# Side-chain preferences of a minibinder against an Aeromonas acyltransferase family protein

The target is a protein of the lecithin retinol acyltransferase family from Aeromonas, and the sequence used may represent a single domain of it. The site comprises a helix and the surface flanking it, against which a helical minibinder of 71 residues is placed.

Target sequence: MPLLQPGDHLVSPRTGYQHHGLYLGDHQVIHYQGFSAGELSGQITITSLAEFCQEHDYHIQHHETRAYNREDSMDRAYSRLGETHYSTLFNNCEHFVLWCIVSPPM

Starting binder sequence: SRAAYQRALRIVYRALDTVRELKRSGVSWRDDAEARVLFAEGERLVDRVIRDYDPAMYRRLSGRLRRVRRQ

The predicted pose of the binder on its target:
């Protein structure tokens, strides 16, 4: 089993797309959780690793270059907890994680 | 409640993130009025909300906020 460390970029497959999250340690993942039945919009939330994976596998996506180290990436993720977005992009979850890790501050 | 706890975490981490980004830009957070207000609110929420809900997180965040104050 891969050794997970806080700040790891996690990717879990779905049918036709991949779901992205940032590992916080202690079996917790922060991610843009898209719509599920009954929800009006997706939001940035913390769930268990099991809920993030939804019975699928996951892998760690490595970054050769980071604008933010692991601790800073997690700080950035927490700073947006609970945010909702109405986006036309299918990859809102990926955009969120990349913002934490590689997007410059503005 | 859990919703209040999560909202408090967001505010505290926004304060920490704001201080970090100002520092990266060469600006002291003490010279930025919005940062000062946000940081003070974060301190209040650590004491009023996070302390009771999650003592371990309280200890972590209290230490981090103290270090920022000493900058």
């Amino acid at each position: 089993m891969p050794l997970l460390q806080p700040g790891d970029h996690l990717v879990s497959p779905r049918t036709g797309y991949q779901h992205h999250g940032l590992y916080l340690g202690d079996h917790q993942v922060i991610h843009y959780q898209g719509f599920s039945a009954g929800e009006l919009s997706g939001q940035i939330t913390i769930t268990s690793l099991a809920e993030f994976c939804q019975e699928h596998d996951y892998h760690i996506q490595h970054h050769e270059t980071r604008a933010y180290n692991r601790e800073d990436s997690m700080d950035r993720a927490y700073s947006r907890l609970g945010e909702t977005h109405y986006s036309t992009l299918f990859n809102n979850c990926e955009h969120f994680v990349l913002w934490c890790i590689v997007s410059p501050p503005m | 409640s859990r919703a209040a706890y999560q909202r408090a975490l967001r505010i505290v981490y926004r304060a920490l993130d704001t201080v970090r980004e100002l520092k990266r830009s060469g600006v002291s957070w003490r010279d930025d009025a919005e940062a000062r207000v946000l940081f003070a609110e974060g301190e209040r929420l650590v004491d009023r909300v996070i302390r009771d809900y999650d003592p371990a997180m309280y200890r972590r965040l209290s230490g981090r906020l103290r270090r920022v104050r000493r900058q």

At the outset, the binder's first helix lies along target Asp72, Asp75, Arg76, Tyr78 and Ser79 and reaches the loop residues Leu81 and Pro105. Its third helix adds a salt bridge from Arg64 to target Asp75. All structures and effects described here come from computational prediction, and none has been confirmed by experiment. Each design mutates the current lead, meaning the best binder so far, and is compared with it.

## The target helix and the Tyr68 loop

Tyr13Val is predicted to make the binder engage the target far less well. Binder Tyr13, in the middle of the first helix, rests against target Asp75, Tyr78 and Ser79, whereas the valine variant cannot be placed reliably. A short, branched side chain probably cannot cover the surface that the ring spans.

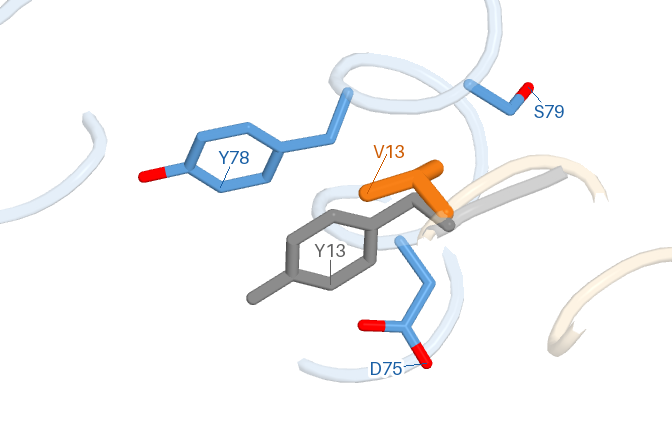
Tyr13Val, overlaid on the earlier pose, with the old side chain in gray, the new one in orange and target Asp75, Tyr78 and Ser79 in blue. In every panel, a dashed line is a polar contact in that particular model; the text goes by what most predictions agree on, which may be fewer bonds.

The design combining Gln6Tyr and Arg20Asn gains predicted affinity and becomes the current lead. Binder position 6 stays against target Leu81. Asn20 forms a hydrogen bond to target Asp72, replacing an arginine that lay against Asp72 but also near the like charge of target Arg76. Binder Glu21 and Arg24 now meet target Tyr68, and Arg24 hydrogen-bonds to the backbone of target Ala67. Relief of charge repulsion is plausible, although this design cannot separate the two mutations.

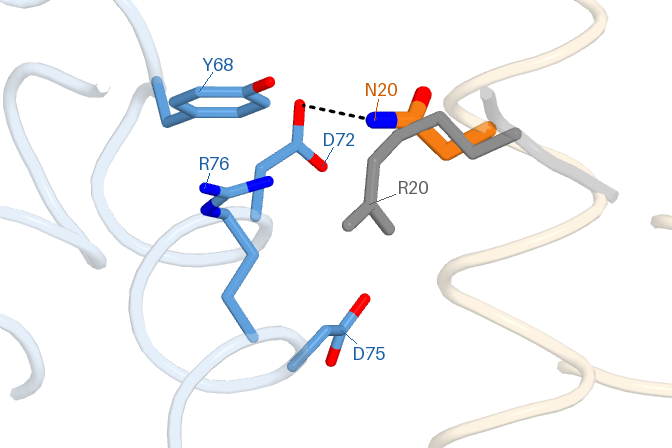
Arg20Asn beside target Tyr68, Asp72, Asp75 and Arg76.

With Arg24Leu, the modelled hold on the target loosens greatly. The arginine's bond to the target Ala67 backbone and its packing against Tyr68 give way to no lasting contact. Leucine is shorter and has no side-chain donor, which probably leaves this loop unengaged.

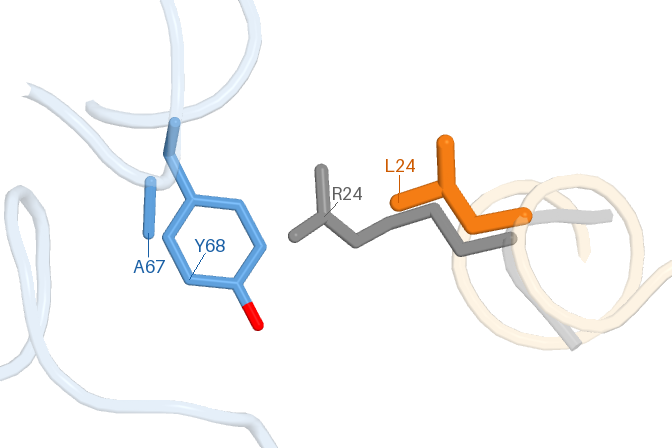
Arg24Leu beside target Ala67 and Tyr68.

For Asp17Trp, computed affinity declines from that of the current lead. Binder Asp17 only grazes target Arg76, while the indole lies against Tyr68, Asp72 and Arg76. However, binder Glu21 loses its hydrogen bond and packing with Tyr68 and its salt bridge with Arg76, suggesting that the large ring gains contact at its neighbour's expense.

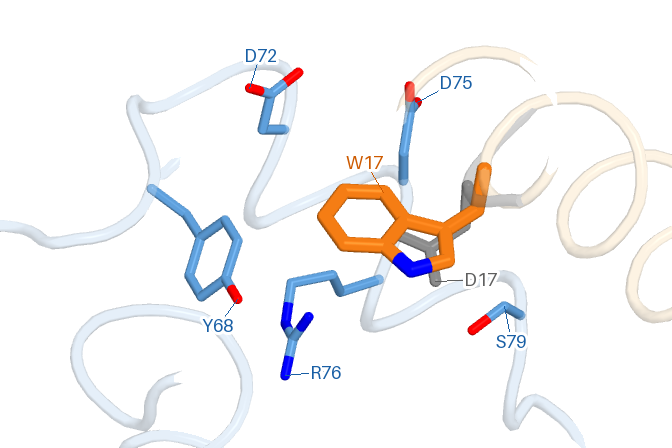
Asp17Trp among target Tyr68, Asp72, Asp75, Arg76 and Ser79.

Together, Glu21Tyr and Met57Phe make predicted binding much worse. Tyr21 gives up the glutamate's bonds to target Tyr68 and Arg76 and merely brushes target Met106. In the binder's third helix, Phe57 settles against target Tyr78, which methionine scarcely reaches. The lost polar contacts are a likely cause, but neither mutation is tested alone.

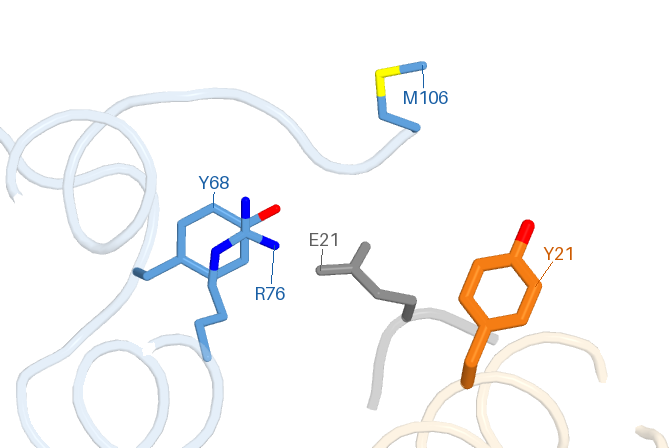
Glu21Tyr with target Tyr68, Arg76 and Met106.

## From the Leu81 loop along the helix to Ala67

The Arg10Leu variant loses much of its predicted affinity. Binder Arg10 runs along target Ser79 and Arg80 and donates a hydrogen bond to the backbone of Leu81. With leucine, no dependable arrangement of the complex emerges. Its branched side chain may fit poorly where a flexible arginine can adapt.

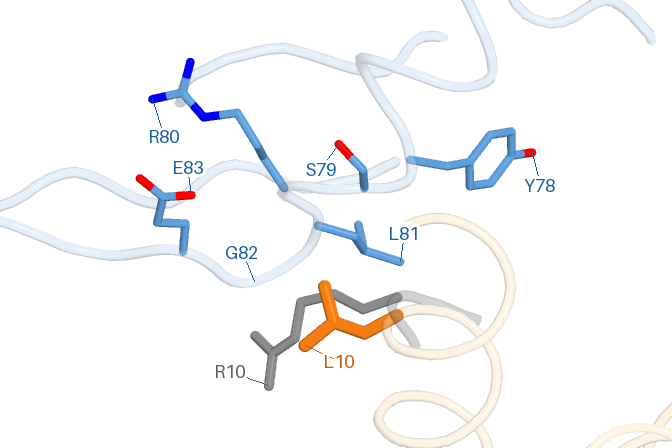
Arg10Leu beside the target segment from Tyr78 to Glu83.

With Tyr13Arg, the binder's computed grip weakens sharply. The ring's contacts with target Asp75, Tyr78 and Ser79 are replaced by an uncertain placement of the binder. Since valine also fares badly, this position appears to need a broad aromatic surface, for which length and a positive charge near Asp75 do not compensate.

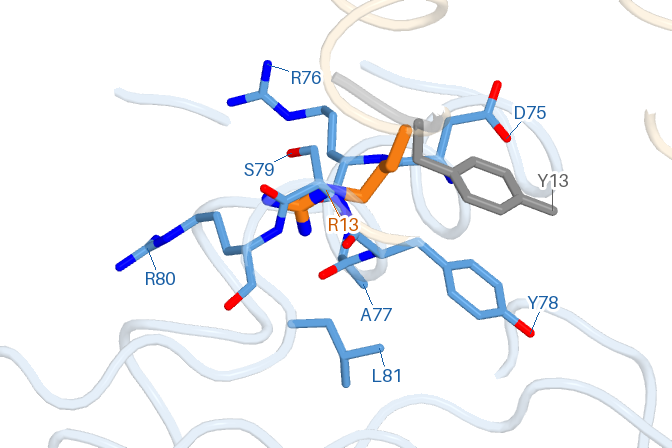
Tyr13Arg, overlaid on the earlier pose, with target residues Asp75 to Leu81.

For Arg24Glu, predicted affinity falls far below that of the current lead. Arginine engages target Ala67 and Tyr68, whereas the glutamate variant has no well-defined position on the target. A carboxylate cannot donate the backbone hydrogen bond, a deficiency shared with leucine, and it may also be repelled by target Asp72.

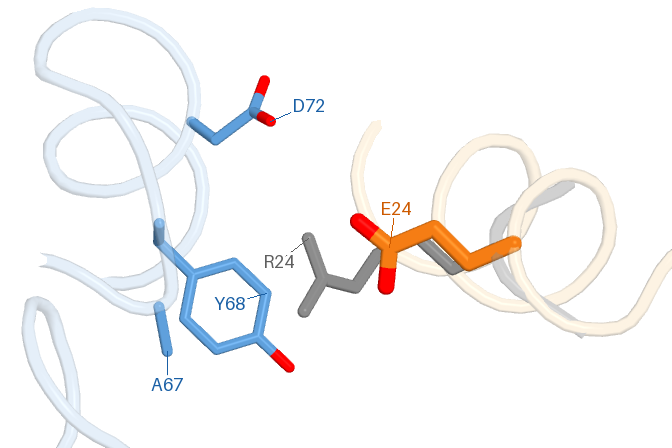
Arg24Glu, overlaid on the earlier pose, with target Ala67, Tyr68 and Asp72.

Asn20Ser is expected to make binding much weaker. The hydrogen bond to target Asp72 dwindles to a marginal contact, probably because serine is too short. Elsewhere, binder Arg14 loses its packing against target Ser79, and a new hydrogen bond from binder Arg2 to target Thr45 does not make up the loss.

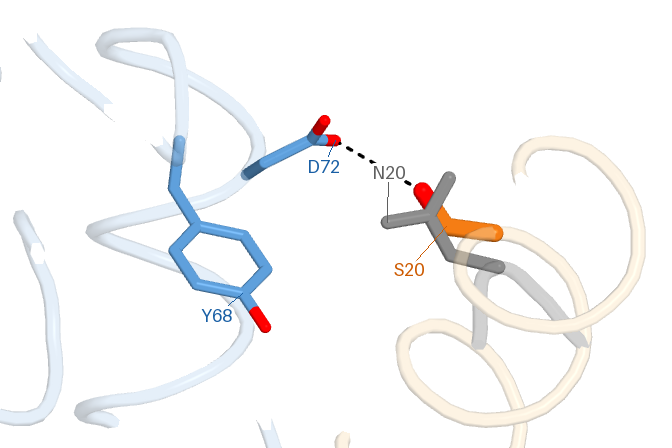
Asn20Ser beside target Tyr68 and Asp72.

## The surface around Ser79 and Arg76

The Arg10Ala variant gains modelled affinity and is carried forward as the current lead. Alanine gives up the arginine's packing and its hydrogen bond to the target Leu81 backbone, making only faint contact with Tyr78, Ser79 and Leu81. Binder Arg14 also loses its packing against Ser79. These contacts do not explain the gain. Taken with the leucine result, it suggests that the hydrogen bond is dispensable and that a small residue, here one that favors helices, fits more easily.

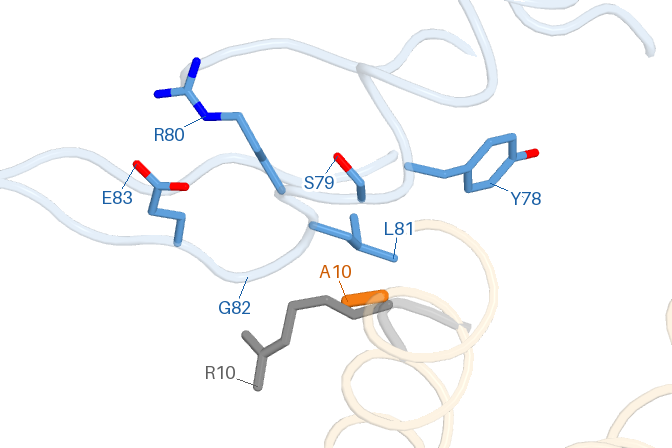
Arg10Ala beside the target segment from Tyr78 to Glu83.

With Asp17Val, the predicted hold tightens, and this design becomes the current lead. Where aspartate hardly meets target Arg76, valine sits against both Asp75 and Arg76. A compact nonpolar group can cover the aliphatic parts of charged side chains, and here it apparently does so without disturbing binder Glu21 as tryptophan does.

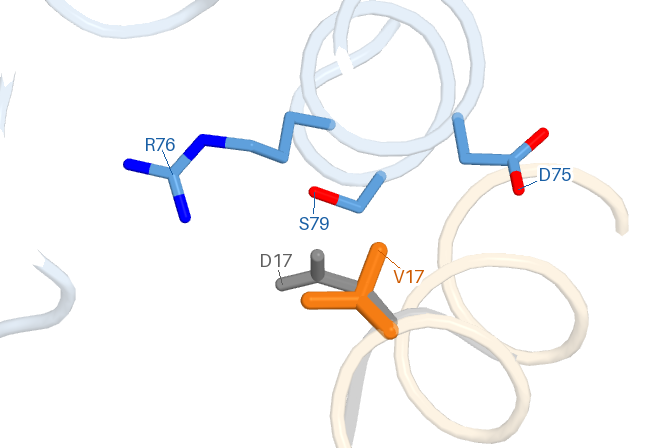
Asp17Val with target Asp75, Arg76 and Ser79.

For Glu21Val paired with Arg60Val, computed affinity declines. Binder Glu21 bonds to target Tyr68 and Arg76 and lies against Pro105, while Arg60, in the binder's third helix, only skims target Tyr78. Neither valine keeps a stable contact, and binder Asn20 loses its hydrogen bond to target Asp72. The contacts point toward position 21, although the two effects are not separated.

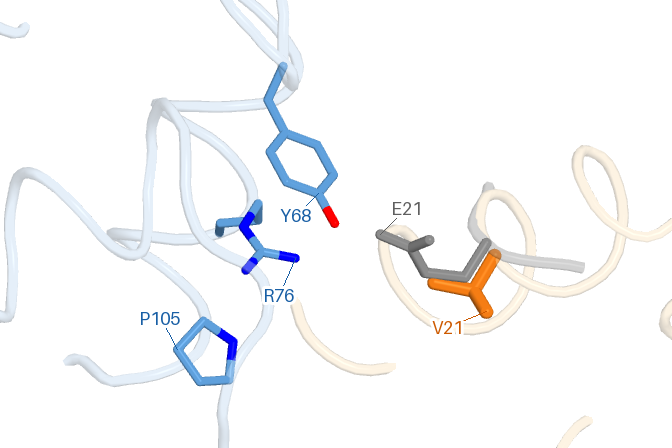
Glu21Val with target Tyr68, Arg76 and Pro105.

## The strand at Thr45 and the helical face

The Tyr6Gln variant keeps roughly the same predicted affinity, and the current lead retains tyrosine. Binder Tyr6 hydrogen-bonds to target Thr45 and the backbone of Ile46 and rests on Thr45 and Leu81, whereas glutamine keeps only the Leu81 contact. The bonds to the strand therefore seem to add little. This reversal also suggests that Arg20Asn drives the earlier paired gain, although the surrounding sequence has since changed.

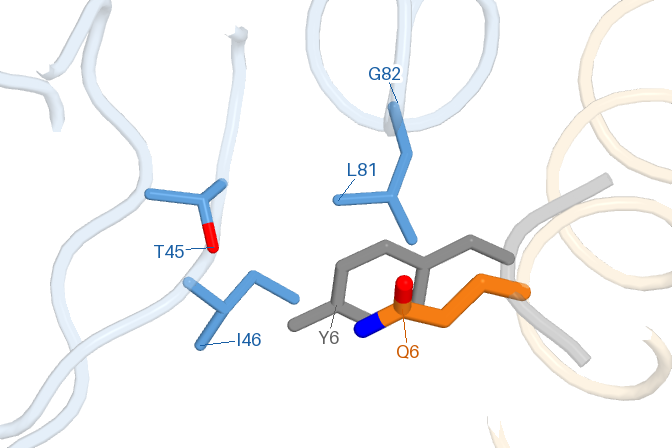
Tyr6Gln with target Thr45, Ile46, Leu81 and Gly82.

With Tyr13Arg, now in a binder carrying Ala10 and Val17, the modelled hold again loosens greatly. Tyrosine still covers target Asp75, Tyr78 and Ser79, and the arginine variant again lacks a reliable placement. The gains on either side apparently do not relieve the dependence on this ring.

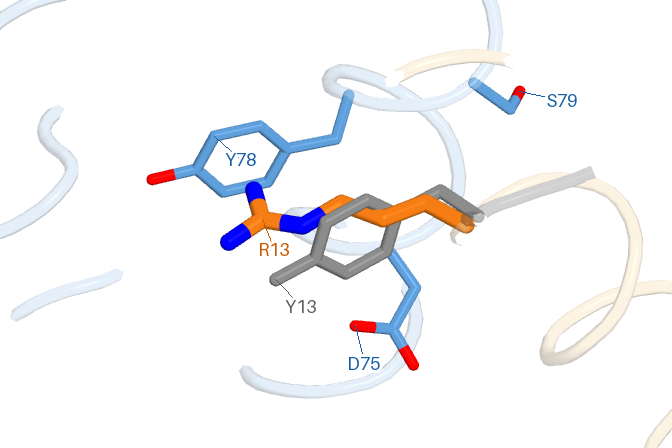
Tyr13Arg, overlaid on the earlier pose, with target Asp75, Tyr78 and Ser79.

For Tyr6Asp with Arg14His, predicted affinity shows no clear departure from the current lead, which is retained. Asp6 loses the strand contacts but stays against target Leu81, and His14, like the arginine, only brushes target Ser79. Both binder positions appear tolerant, unless opposing effects cancel.

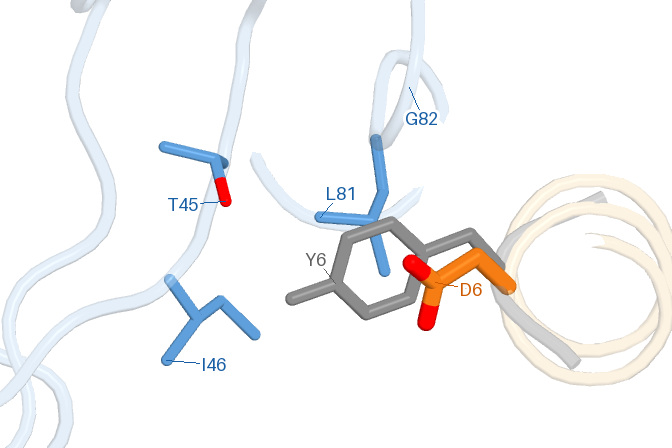
Tyr6Asp with target Thr45, Ile46, Leu81 and Gly82.

Glu21Ile and Met57Trp together make computed binding far worse. Isoleucine keeps none of the glutamate's contacts with target Tyr68, Arg76 and Pro105. Trp57 lies against target Tyr78, as methionine does in the current lead, but binder Leu9 loses its contact with that ring. Both the missing polar bonds and crowding around Tyr78 may contribute.

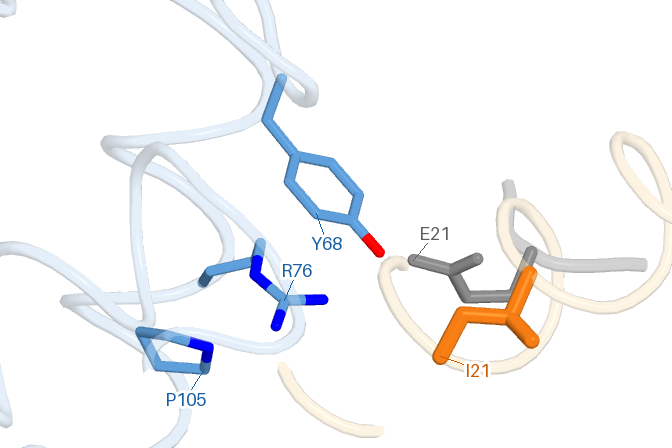
Glu21Ile with target Tyr68, Arg76 and Pro105.

The Val17Arg variant loses predicted affinity. In place of valine's packing against target Asp75 and Arg76, arginine reaches Arg76, Ser79 and Trp99 and hydrogen-bonds to Ser79. Binder Arg24 gains a salt bridge with target Asp72, but binder Glu21 loses its hydrogen bond and packing with target Tyr68. As with tryptophan, a large residue seems to unsettle Glu21, and a positive charge beside Arg76 may add to the cost.

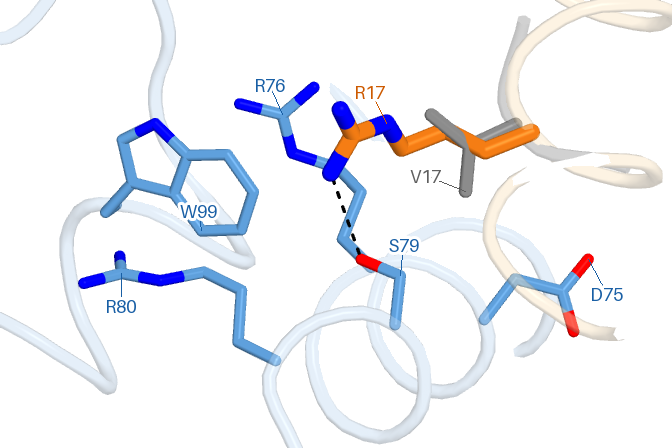
Val17Arg among target Asp75, Arg76, Ser79, Arg80 and Trp99.

With Tyr6Phe, the expected hold is essentially unchanged, and the mutation is not carried forward. Phenylalanine rests against target Ile46 and Leu81 but lacks the hydroxyl needed to bond to Thr45 and the Ile46 backbone. This again suggests that those hydrogen bonds contribute little.

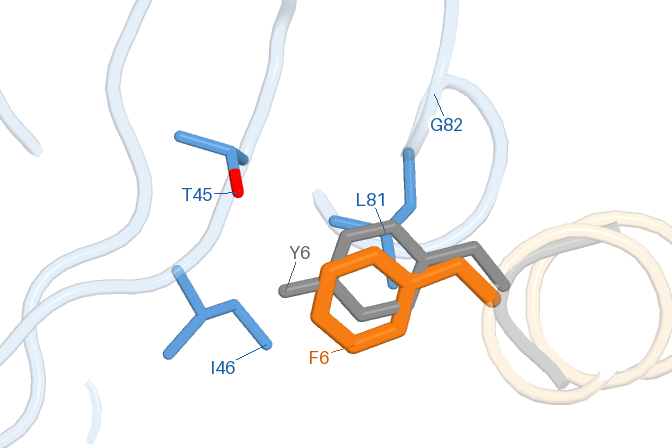
Tyr6Phe with target Thr45, Ile46, Leu81 and Gly82.

## The interface as a whole

The best design carries Gln6Tyr, Arg10Ala, Asp17Val and Arg20Asn. It is predicted to bind far better than the starting binder, and its interface is modelled with confidence.

Final binder sequence: SRAAYYRALAIVYRALVTVNELKRSGVSWRDDAEARVLFAEGERLVDRVIRDYDPAMYRRLSGRLRRVRRQ

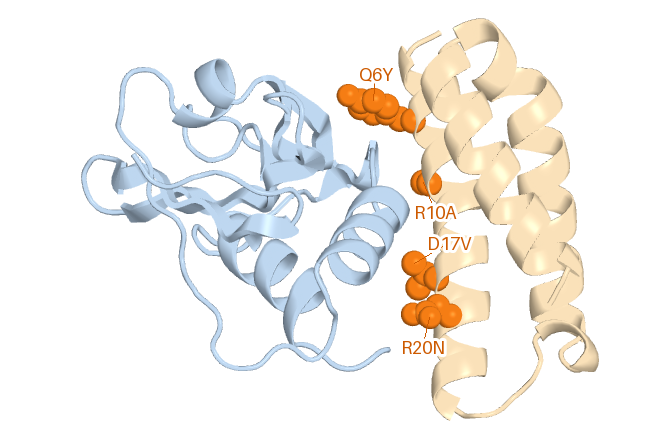
The final complex, with the target in pale blue, the binder in pale orange and the side chains that differ from the start as orange spheres.

The predictions favor a binder whose first helix presents an aromatic Tyr13 to target Asp75, Tyr78 and Ser79, flanked by a small Ala10 and a compact, nonpolar Val17. Further along, they favor specific polar partners: binder Asn20 for target Asp72, and binder Arg24 for the target's Ala67 backbone and Tyr68. Binder Glu21 appears to suit target Tyr68 and Arg76, although it is only ever replaced in paired mutations. Binder Leu9 and Met57 rest on target Tyr78, and binder Arg64 forms salt bridges with target Glu71 and Asp75, but their individual contributions are untested. Binder position 6 accepts varied side chains, all of which touch target Leu81.

The same predictions argue against valine or arginine at binder position 13, leucine at 10, bulky residues at 17, serine and probably arginine at 20, and leucine or glutamate at 24. They also disfavor new contacts gained at the expense of those made by binder Glu21.